A single glutamate stands out among the arginines and lysines on one helical surface of small ribosomal subunit protein bS20, from a Bdellovibrionales bacterium. That surface is the target of a 117-residue nanobody.

Target sequence: MATHKSAEKADRQSKVRAIRNQSLRAEAKTAVKRVRAQIAAGVKGEALEGLLKNAQSTLRRAASKGVLKPETVSRYVSRLSSAAHRASK

Starting nanobody: QVQLQESGGGLVEAGGSLRLSCLGSGLTISDYPMGWFRQAPGKEREFVASISRLFGDTNYADSVKGRFTISRDNAKNTVYLQMSSLKPEDTAVYYCAGINDNDDAVWGQGTQVTVSS

This is the structural model for those sequences.
Amino acid sequence: MATHKSAEKADRQSKVRAIRNQSLRAEAKTAVKRVRAQIAAGVKGEALEGLLKNAQSTLRRAASKGVLKPETVSRYVSRLSSAAHRASK
Amino acid sequence: QVQLQESGGGLVEAGGSLRLSCLGSGLTISDYPMGWFRQAPGKEREFVASISRLFGDTNYADSVKGRFTISRDNAKNTVYLQMSSLKPEDTAVYYCAGINDNDDAVWGQGTQVTVSS
């Protein structure tokens, strides 16, 4: 009886945790897309730096929850920083 | 303390539409990823749709893509599921769910949707 109820509770938790994990993955990808769009629109300076910091924070939160690997986060951050540098010229 | 309450279920003919609502109490639903699940008799509870916390990115089960839309109204602290082109296979109890940063899931009590052929 208790084991059956415990399995159902764990199953319900797992289903909603999957939503959280998918949300973190989607947020990371959208944050990257938003920075790239703002670079293309000519955003520079402190405004762009703020957008980069926000995207980095989103990416790092996804890594801390195990949804993205640290190497993936480093790659996204590196690519965004390079793109922002090229656009600032 | 923290509760989710679904409403808007009912009986509807195949091809019809319904909008389900999920009202949050004791939580601000825009602070969490939120989702809808459904459970037909004798089946496991299955994922239907979700909406992300930051940007409102949506995700759908293949069986409902193009027919169902999840959205949220932060002013009303409410998540919606707009269902259209309903089929008898959509008959189920529909549950709203969310999860906090401590991995504590919150589920509503469910609202019955019955689609007659």

All structures and binding effects here are computed, and none has been tested experimentally. Residues are numbered sequentially along each chain, without an antibody numbering scheme.

At the outset, the nanobody's CDR2 loop gathers around that glutamate, Glu27. Its framework covers target Lys15 and Ile19, and CDR3 meets target Gln13, Val16, Arg17 and Arg20. Each variant is built on the best design so far, called the current lead, and compared with it.

Is predicted binding stronger or weaker with p.Leu54His and p.Asp103Trp? Much weaker. In the starting binder, Leu54 in CDR2 rests on target Glu27 and hydrogen-bonds to it through the backbone, while Asp103 in CDR3 forms a salt bridge with target Arg20. Tryptophan removes that charge and adds considerable bulk. The variant has no reliable modeled pose, however, so neither replacement can be singled out.

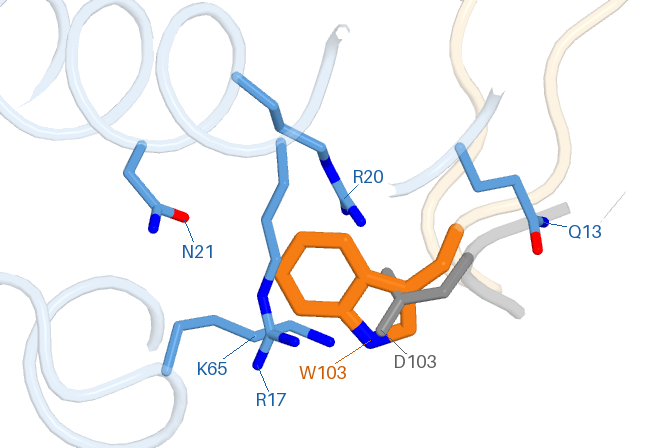
The binder's p.Asp103Trp is shown near target Arg17, Arg20 and Lys65, with the old side chain gray, the new one orange and target residues blue. The close-ups each come from a single predicted structure, whose polar contacts are dashed; only those that persist from model to model count as bonds in the text.

How does a variant with p.Arg53Tyr, p.Leu54Val and p.Asp101Tyr compare with the current lead? Its predicted affinity falls short. Both CDR2 positions keep their backbone hydrogen bonds to target Glu27, and tyrosine removes a positive charge from beside target Arg61. In CDR3, Asp101 only grazes target Lys65, and Tyr101 finds no stable partner. These contacts do not explain the decline.

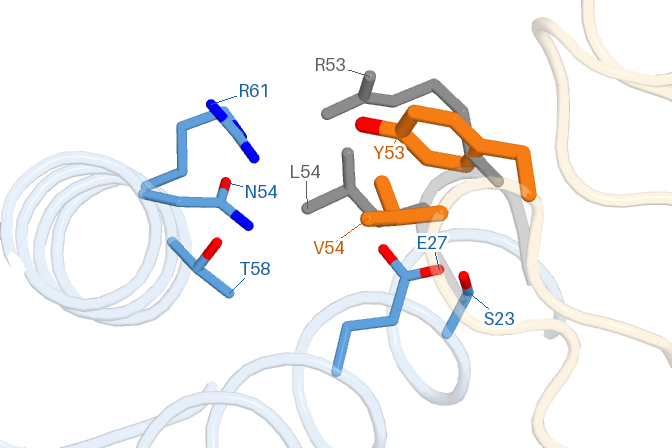
The binder's p.Arg53Tyr and p.Leu54Val are shown near target Ser23, Glu27, Thr58 and Arg61.

Is it true that p.Gly35Asn with p.Ser52Phe would leave binding unaffected? No, predicted binding drops sharply. Binder Gly35 in CDR1 lies at the fringe of target Ile19, and Ser52 in CDR2 fits against target Ser23 and Glu27. Both replacements enlarge small residues, so crowding is plausible, but no dependable pose emerges to confirm it.

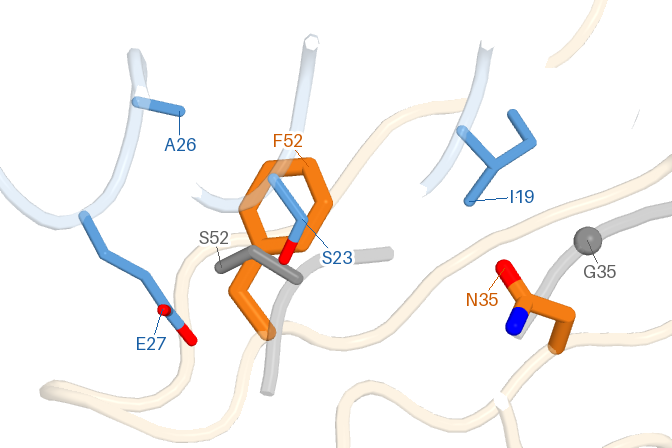
The binder's p.Ser52Phe and p.Gly35Asn are shown with target Ile19, Ser23, Ala26 and Glu27.

Would p.Gly35Tyr and p.Arg53Lys strengthen the grip? No, the modeled grip is far weaker, and the binder cannot be placed with confidence. Lysine preserves the charge at binder position 53, whose bond to target Glu27 comes from the backbone. The large ring replacing glycine near target Ile19 is the more drastic change and so the likelier culprit.

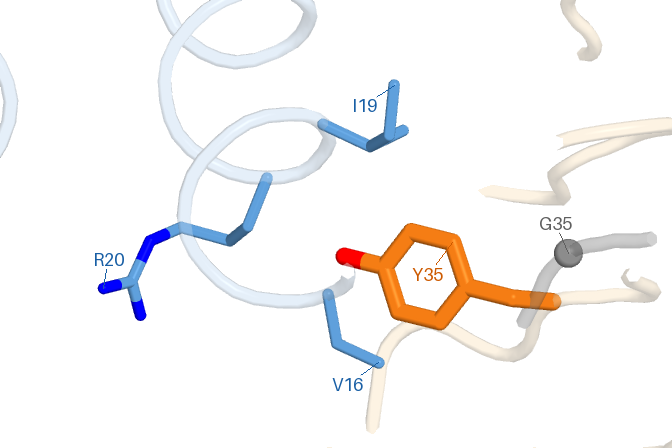
The binder's p.Gly35Tyr is shown near target Val16, Ile19 and Arg20.

Which word fits predicted binding with p.Ile99Glu and p.Asp103Gly, stronger or weaker? Stronger. Binder Ile99 lies against target Val16, Arg17 and Arg20. Glutamate still leans on Val16 and Arg20 and adds a salt bridge to Arg17, which suggests that an acid suits this basic patch. Binder Gly103 gives up the Arg20 salt bridge but hydrogen-bonds to target Gln13 through its backbone. In the framework, Trp107 gains a bond to the backbone of target Arg12, while Phe47 leaves target Ile19. This variant becomes the current lead.

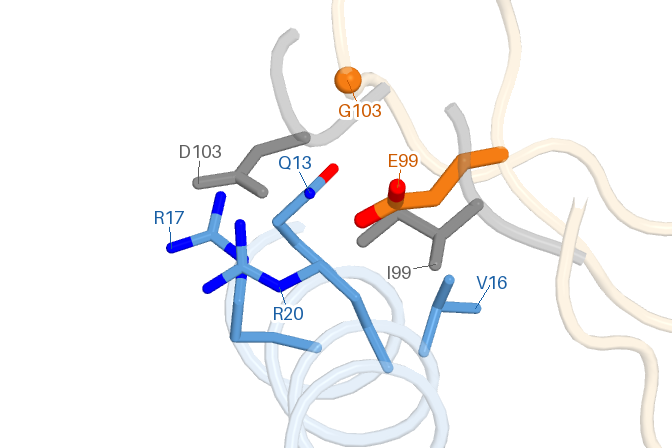
The binder's p.Ile99Glu and p.Asp103Gly are shown with target Gln13, Val16, Arg17 and Arg20.

Where do p.Phe55Tyr and p.Asp57Asn leave affinity relative to the current lead? The variant is predicted to outperform it. Binder Tyr55 covers target Glu27, Thr30, Ala31 and Arg34 as phenylalanine does, and adds a backbone hydrogen bond to Glu27. Binder Asn57 retains aspartate's contact with target Ala26 and its bond to Thr30, and losing a negative charge near Glu27 may help. The binder's Ser52 now bonds to Glu27 too, and its Phe47 returns to Ile19. Both replacements are carried forward.

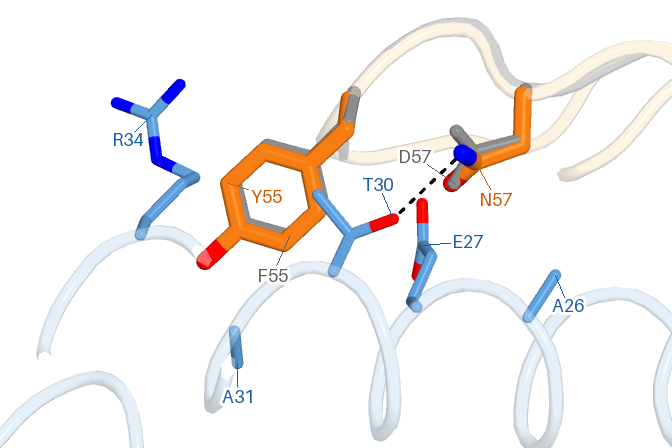
The binder's p.Phe55Tyr and p.Asp57Asn are shown with target Ala26, Glu27, Thr30, Ala31 and Arg34.

Would binding be unaffected by pairing p.Gly35Asn with p.Arg53Lys? No, it is expected to fall steeply. Binder Asn35 presses on target Ile19, while Phe37 and Ser50 lose that residue and Ser52 loses target Ser23. Binder Lys53 keeps the backbone bond to target Glu27 but brings its charge close to target Arg61. A side chain at position 35 may push its neighbors off the helix, which would fit the earlier glycine replacements, though repulsion could also contribute.

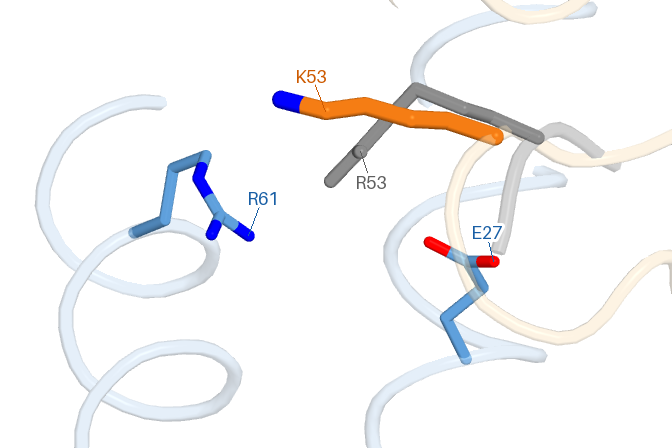
The binder's p.Arg53Lys is shown with target Glu27 and Arg61.

Do p.Tyr55Thr and p.Asp104Glu tighten the hold? No, they loosen it greatly in the prediction. Of the surface that binder Tyr55 covers, threonine reaches only target Thr30. The binder's Ser52 and the backbones at 53 and 55 lose their bonds to target Glu27, and a new salt bridge from binder Arg53 to Glu27 does not compensate. Either acid at CDR3 position 104 just brushes target Gln13, so the missing ring is the probable cause.

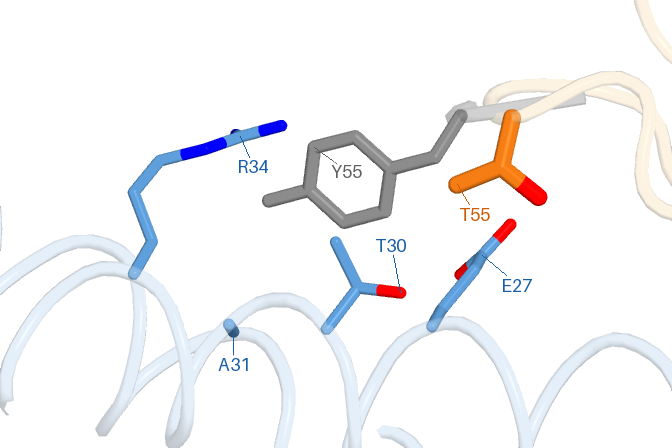
The binder's p.Tyr55Thr is shown with target Glu27, Thr30, Ala31 and Arg34.

Stronger or weaker: what is predicted for p.Asp104Ser with p.Ala105Thr? Weaker. Binder Ser104 loses aspartate's faint contact with target Gln13. Thr105 still sits against target Gln13 and Val16 but lacks alanine's backbone bond to Gln13, and binder Trp107 loses its bond to target Arg12. A branched side chain may disturb this end of CDR3, although the lost negative charge could matter too.

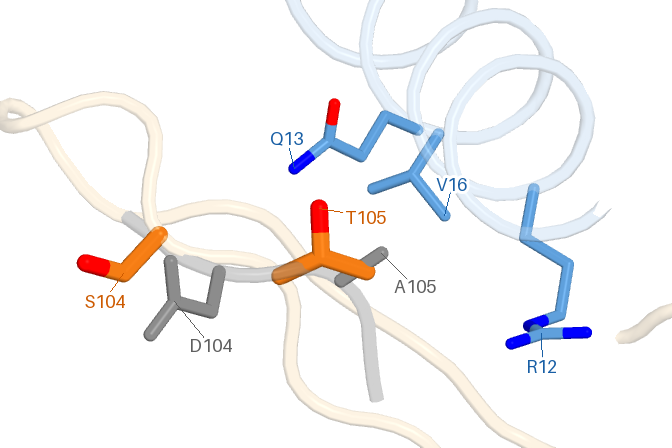
The binder's p.Ala105Thr and p.Asp104Ser are shown near target Arg12, Gln13 and Val16.

How do p.Ile51Ser, p.Gly56Lys and p.Ala105Met together measure up to the current lead? They match it closely in predicted affinity. Binder position 51 remains marginal to target Ser23, and Lys56 loses glycine's slight contact with target Glu27. Met105 forgoes the backbone bond to target Gln13 but extends its packing to Arg12. Binder Asp101 picks up target Arg61 and Lys65, while Ser52 and Tyr55 lose their bonds to Glu27. Gains and losses appear to cancel, and the current lead stays.

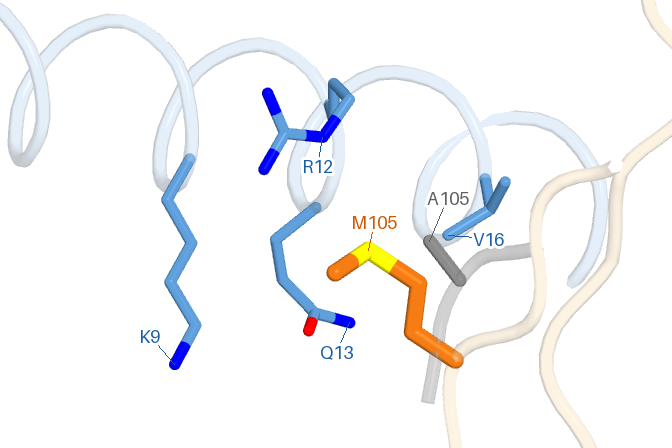
The binder's p.Ala105Met is shown with target Lys9, Arg12, Gln13 and Val16.

Is binding indifferent to p.Met34Ser and p.Asn57Ser? No, the computed binding drops. Binder position 34 in CDR1 hardly meets target Ile19 either way, though methionine here usually supports a nanobody's core. Ser57 seems too short to keep asparagine's packing on target Ala26 and its bond to Thr30. At Ile19, binder Pro33 gains contact and Phe47 loses it. Either replacement could account for the decline.

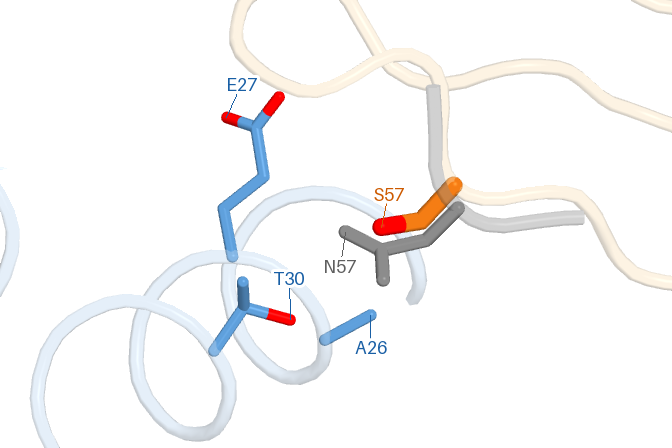
The binder's p.Asn57Ser is shown with target Ala26, Glu27 and Thr30.

Would p.Ser50Gly, p.Ile51Lys and p.Tyr55His improve the grip? No, it is predicted to weaken greatly. Binder Gly50 abandons serine's contact with target Ile19, and Lys51 puts a charge at a normally inward-facing position without engaging the target. His55 hydrogen-bonds to target Arg34, but loses Ala31 and the backbone bond to Glu27. Binder Ser52 also loses its Glu27 bond, and Asn59 leaves target Gln22. The damage may be spread across CDR2.

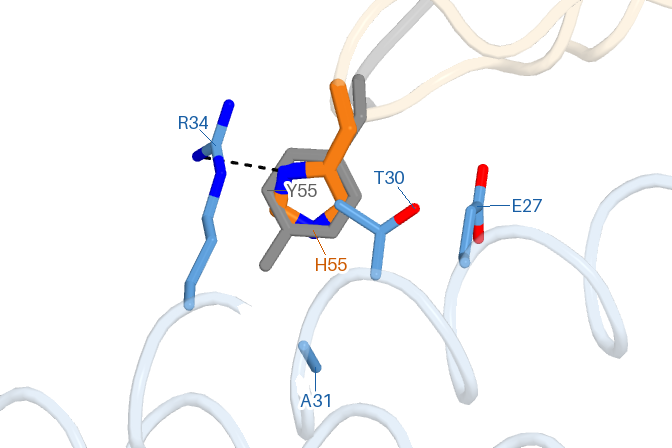
The binder's p.Tyr55His is shown with target Glu27, Thr30, Ala31 and Arg34.

Are p.Asn59Ser and p.Asp104Tyr expected to make binding stronger or weaker? Neither; it is about equal. Binder position 59 in CDR2 trades packing against target Gln22 for a hydrogen bond to it. Tyr104, like aspartate, only skims target Gln13. These peripheral positions seem tolerant, and the current lead is retained.

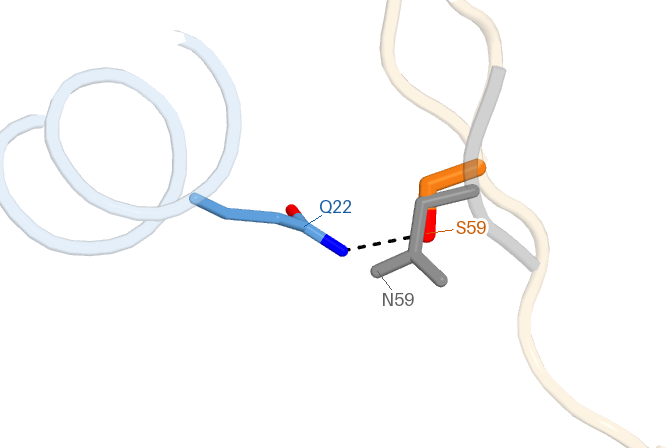
The binder's p.Asn59Ser is shown with target Gln22.

How does the p.Gly56Glu and p.Asp104Asn variant compare in predicted affinity? It is about level with the current lead, which remains in place. Binder Glu56 makes no lasting contact, and Asn104 stays at the edge of target Gln13. Binder Asn57 gains a bond to the backbone of target Ala26, while Ser52 and Tyr55 lose theirs to Glu27, suggesting that those two bonds are not individually essential.

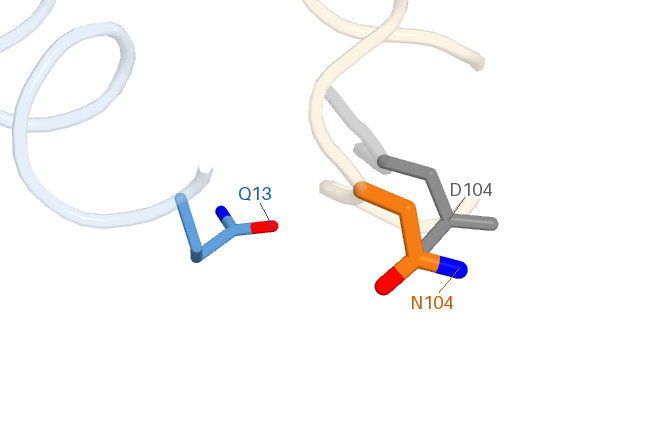
The binder's p.Asp104Asn is shown with target Gln13.

Is it true that p.Gly35Phe and p.Ser50Tyr would make no difference to binding? No, a large loss is predicted, with no trustworthy pose. Binder Gly35 and Ser50 both border target Ile19. Aromatic rings can suit an isoleucine, but Phe37 and Phe47 of the binder already flank this one, and there is probably no room for more.

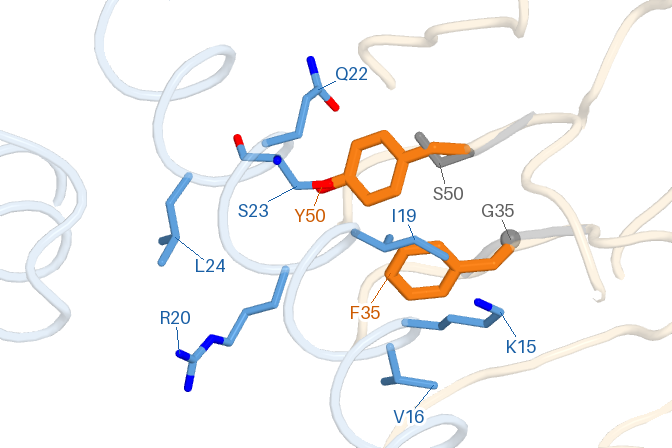
The binder's p.Ser50Tyr and p.Gly35Phe are laid onto the earlier design's pose, near target Val16, Ile19, Arg20 and Ser23.

Would p.Tyr55Gln and p.Glu99Tyr strengthen the hold? No, the modeled hold is much weaker. Glutamine removes the binder's ring from the target surface between Glu27 and Arg34. Tyrosine replaces an acid that, in the current lead, rests on target Val16 beside the arginine patch. Both changes could plausibly hurt, but the pose is too uncertain to show how.

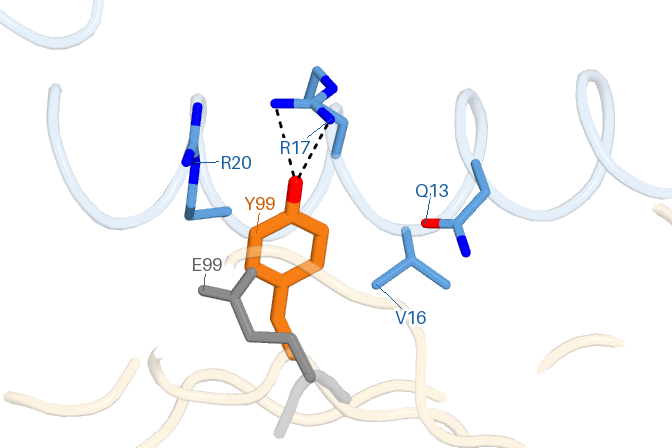
The binder's p.Glu99Tyr is shown near target Gln13, Val16, Arg17 and Arg20.

Is predicted binding stronger or weaker with p.Pro33Ala, p.Asp101Leu and p.Gly103Asp? Stronger. Where binder Asp101 has no steady partner, leucine nestles against target Leu24 and Arg61 and bonds to Lys65 through its backbone. Restored Asp103 exchanges glycine's bond to target Gln13 for salt bridges with Arg17, Arg20 and Lys65. Binder Ala33 keeps proline's contact with Arg20 but loses Ser23. Binder Asn100 gains a backbone bond to Arg20, while Ala105 stops packing on Gln13 and Val16 and Asn59 leaves Gln22. The new hydrophobic contact and charge pairing probably outweigh these losses, though their shares cannot be separated. All three replacements are kept.

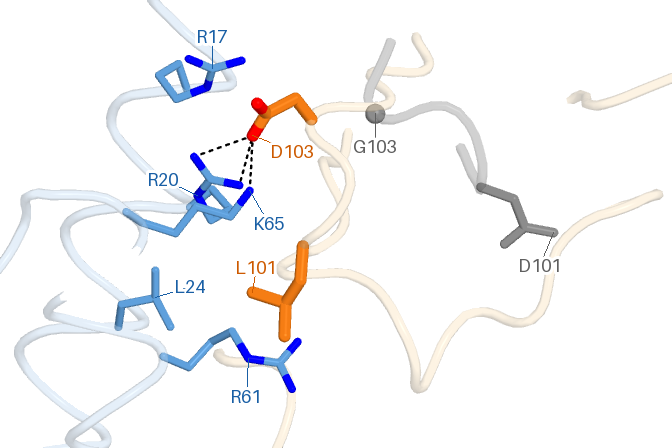
The binder's p.Gly103Asp and p.Asp101Leu are shown with target Arg17, Arg20, Leu24, Arg61 and Lys65.

That variant is the best design overall, with a confidently modeled interface and far better predicted binding than the starting nanobody. Its net replacements are p.Pro33Ala, p.Phe55Tyr, p.Asp57Asn, p.Ile99Glu and p.Asp101Leu.

Final nanobody: QVQLQESGGGLVEAGGSLRLSCLGSGLTISDYAMGWFRQAPGKEREFVASISRLYGNTNYADSVKGRFTISRDNAKNTVYLQMSSLKPEDTAVYYCAGENLNDDAVWGQGTQVTVSS

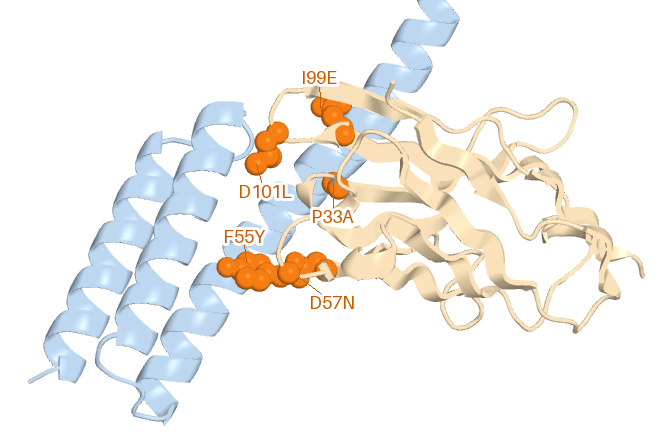
The final complex is shown with the target pale blue, the binder pale orange and side chains that differ from the start as orange spheres.

What does this target want from a binder? The predictions favor acids at binder positions 99 and 103, facing target Arg17, Arg20 and Lys65, alongside a hydrophobic residue at 101 against target Leu24. Around target Glu27 they favor a small Ser52 and backbone hydrogen bonds from CDR2, with a six-membered aromatic ring at 55 and asparagine at 57 reaching target Thr30. The binder's Phe37, Phe47 and Ser50 cover target Ile19, and its Trp107 covers Arg12 and Val16, while positions 56, 59 and 104 appear more forgiving.

The predictions argue against any side chain at binder position 35, bulk at 50 or 52, and giving up phenylalanine or tyrosine at 55. Because every replacement was made alongside others, these preferences are inferences from combinations.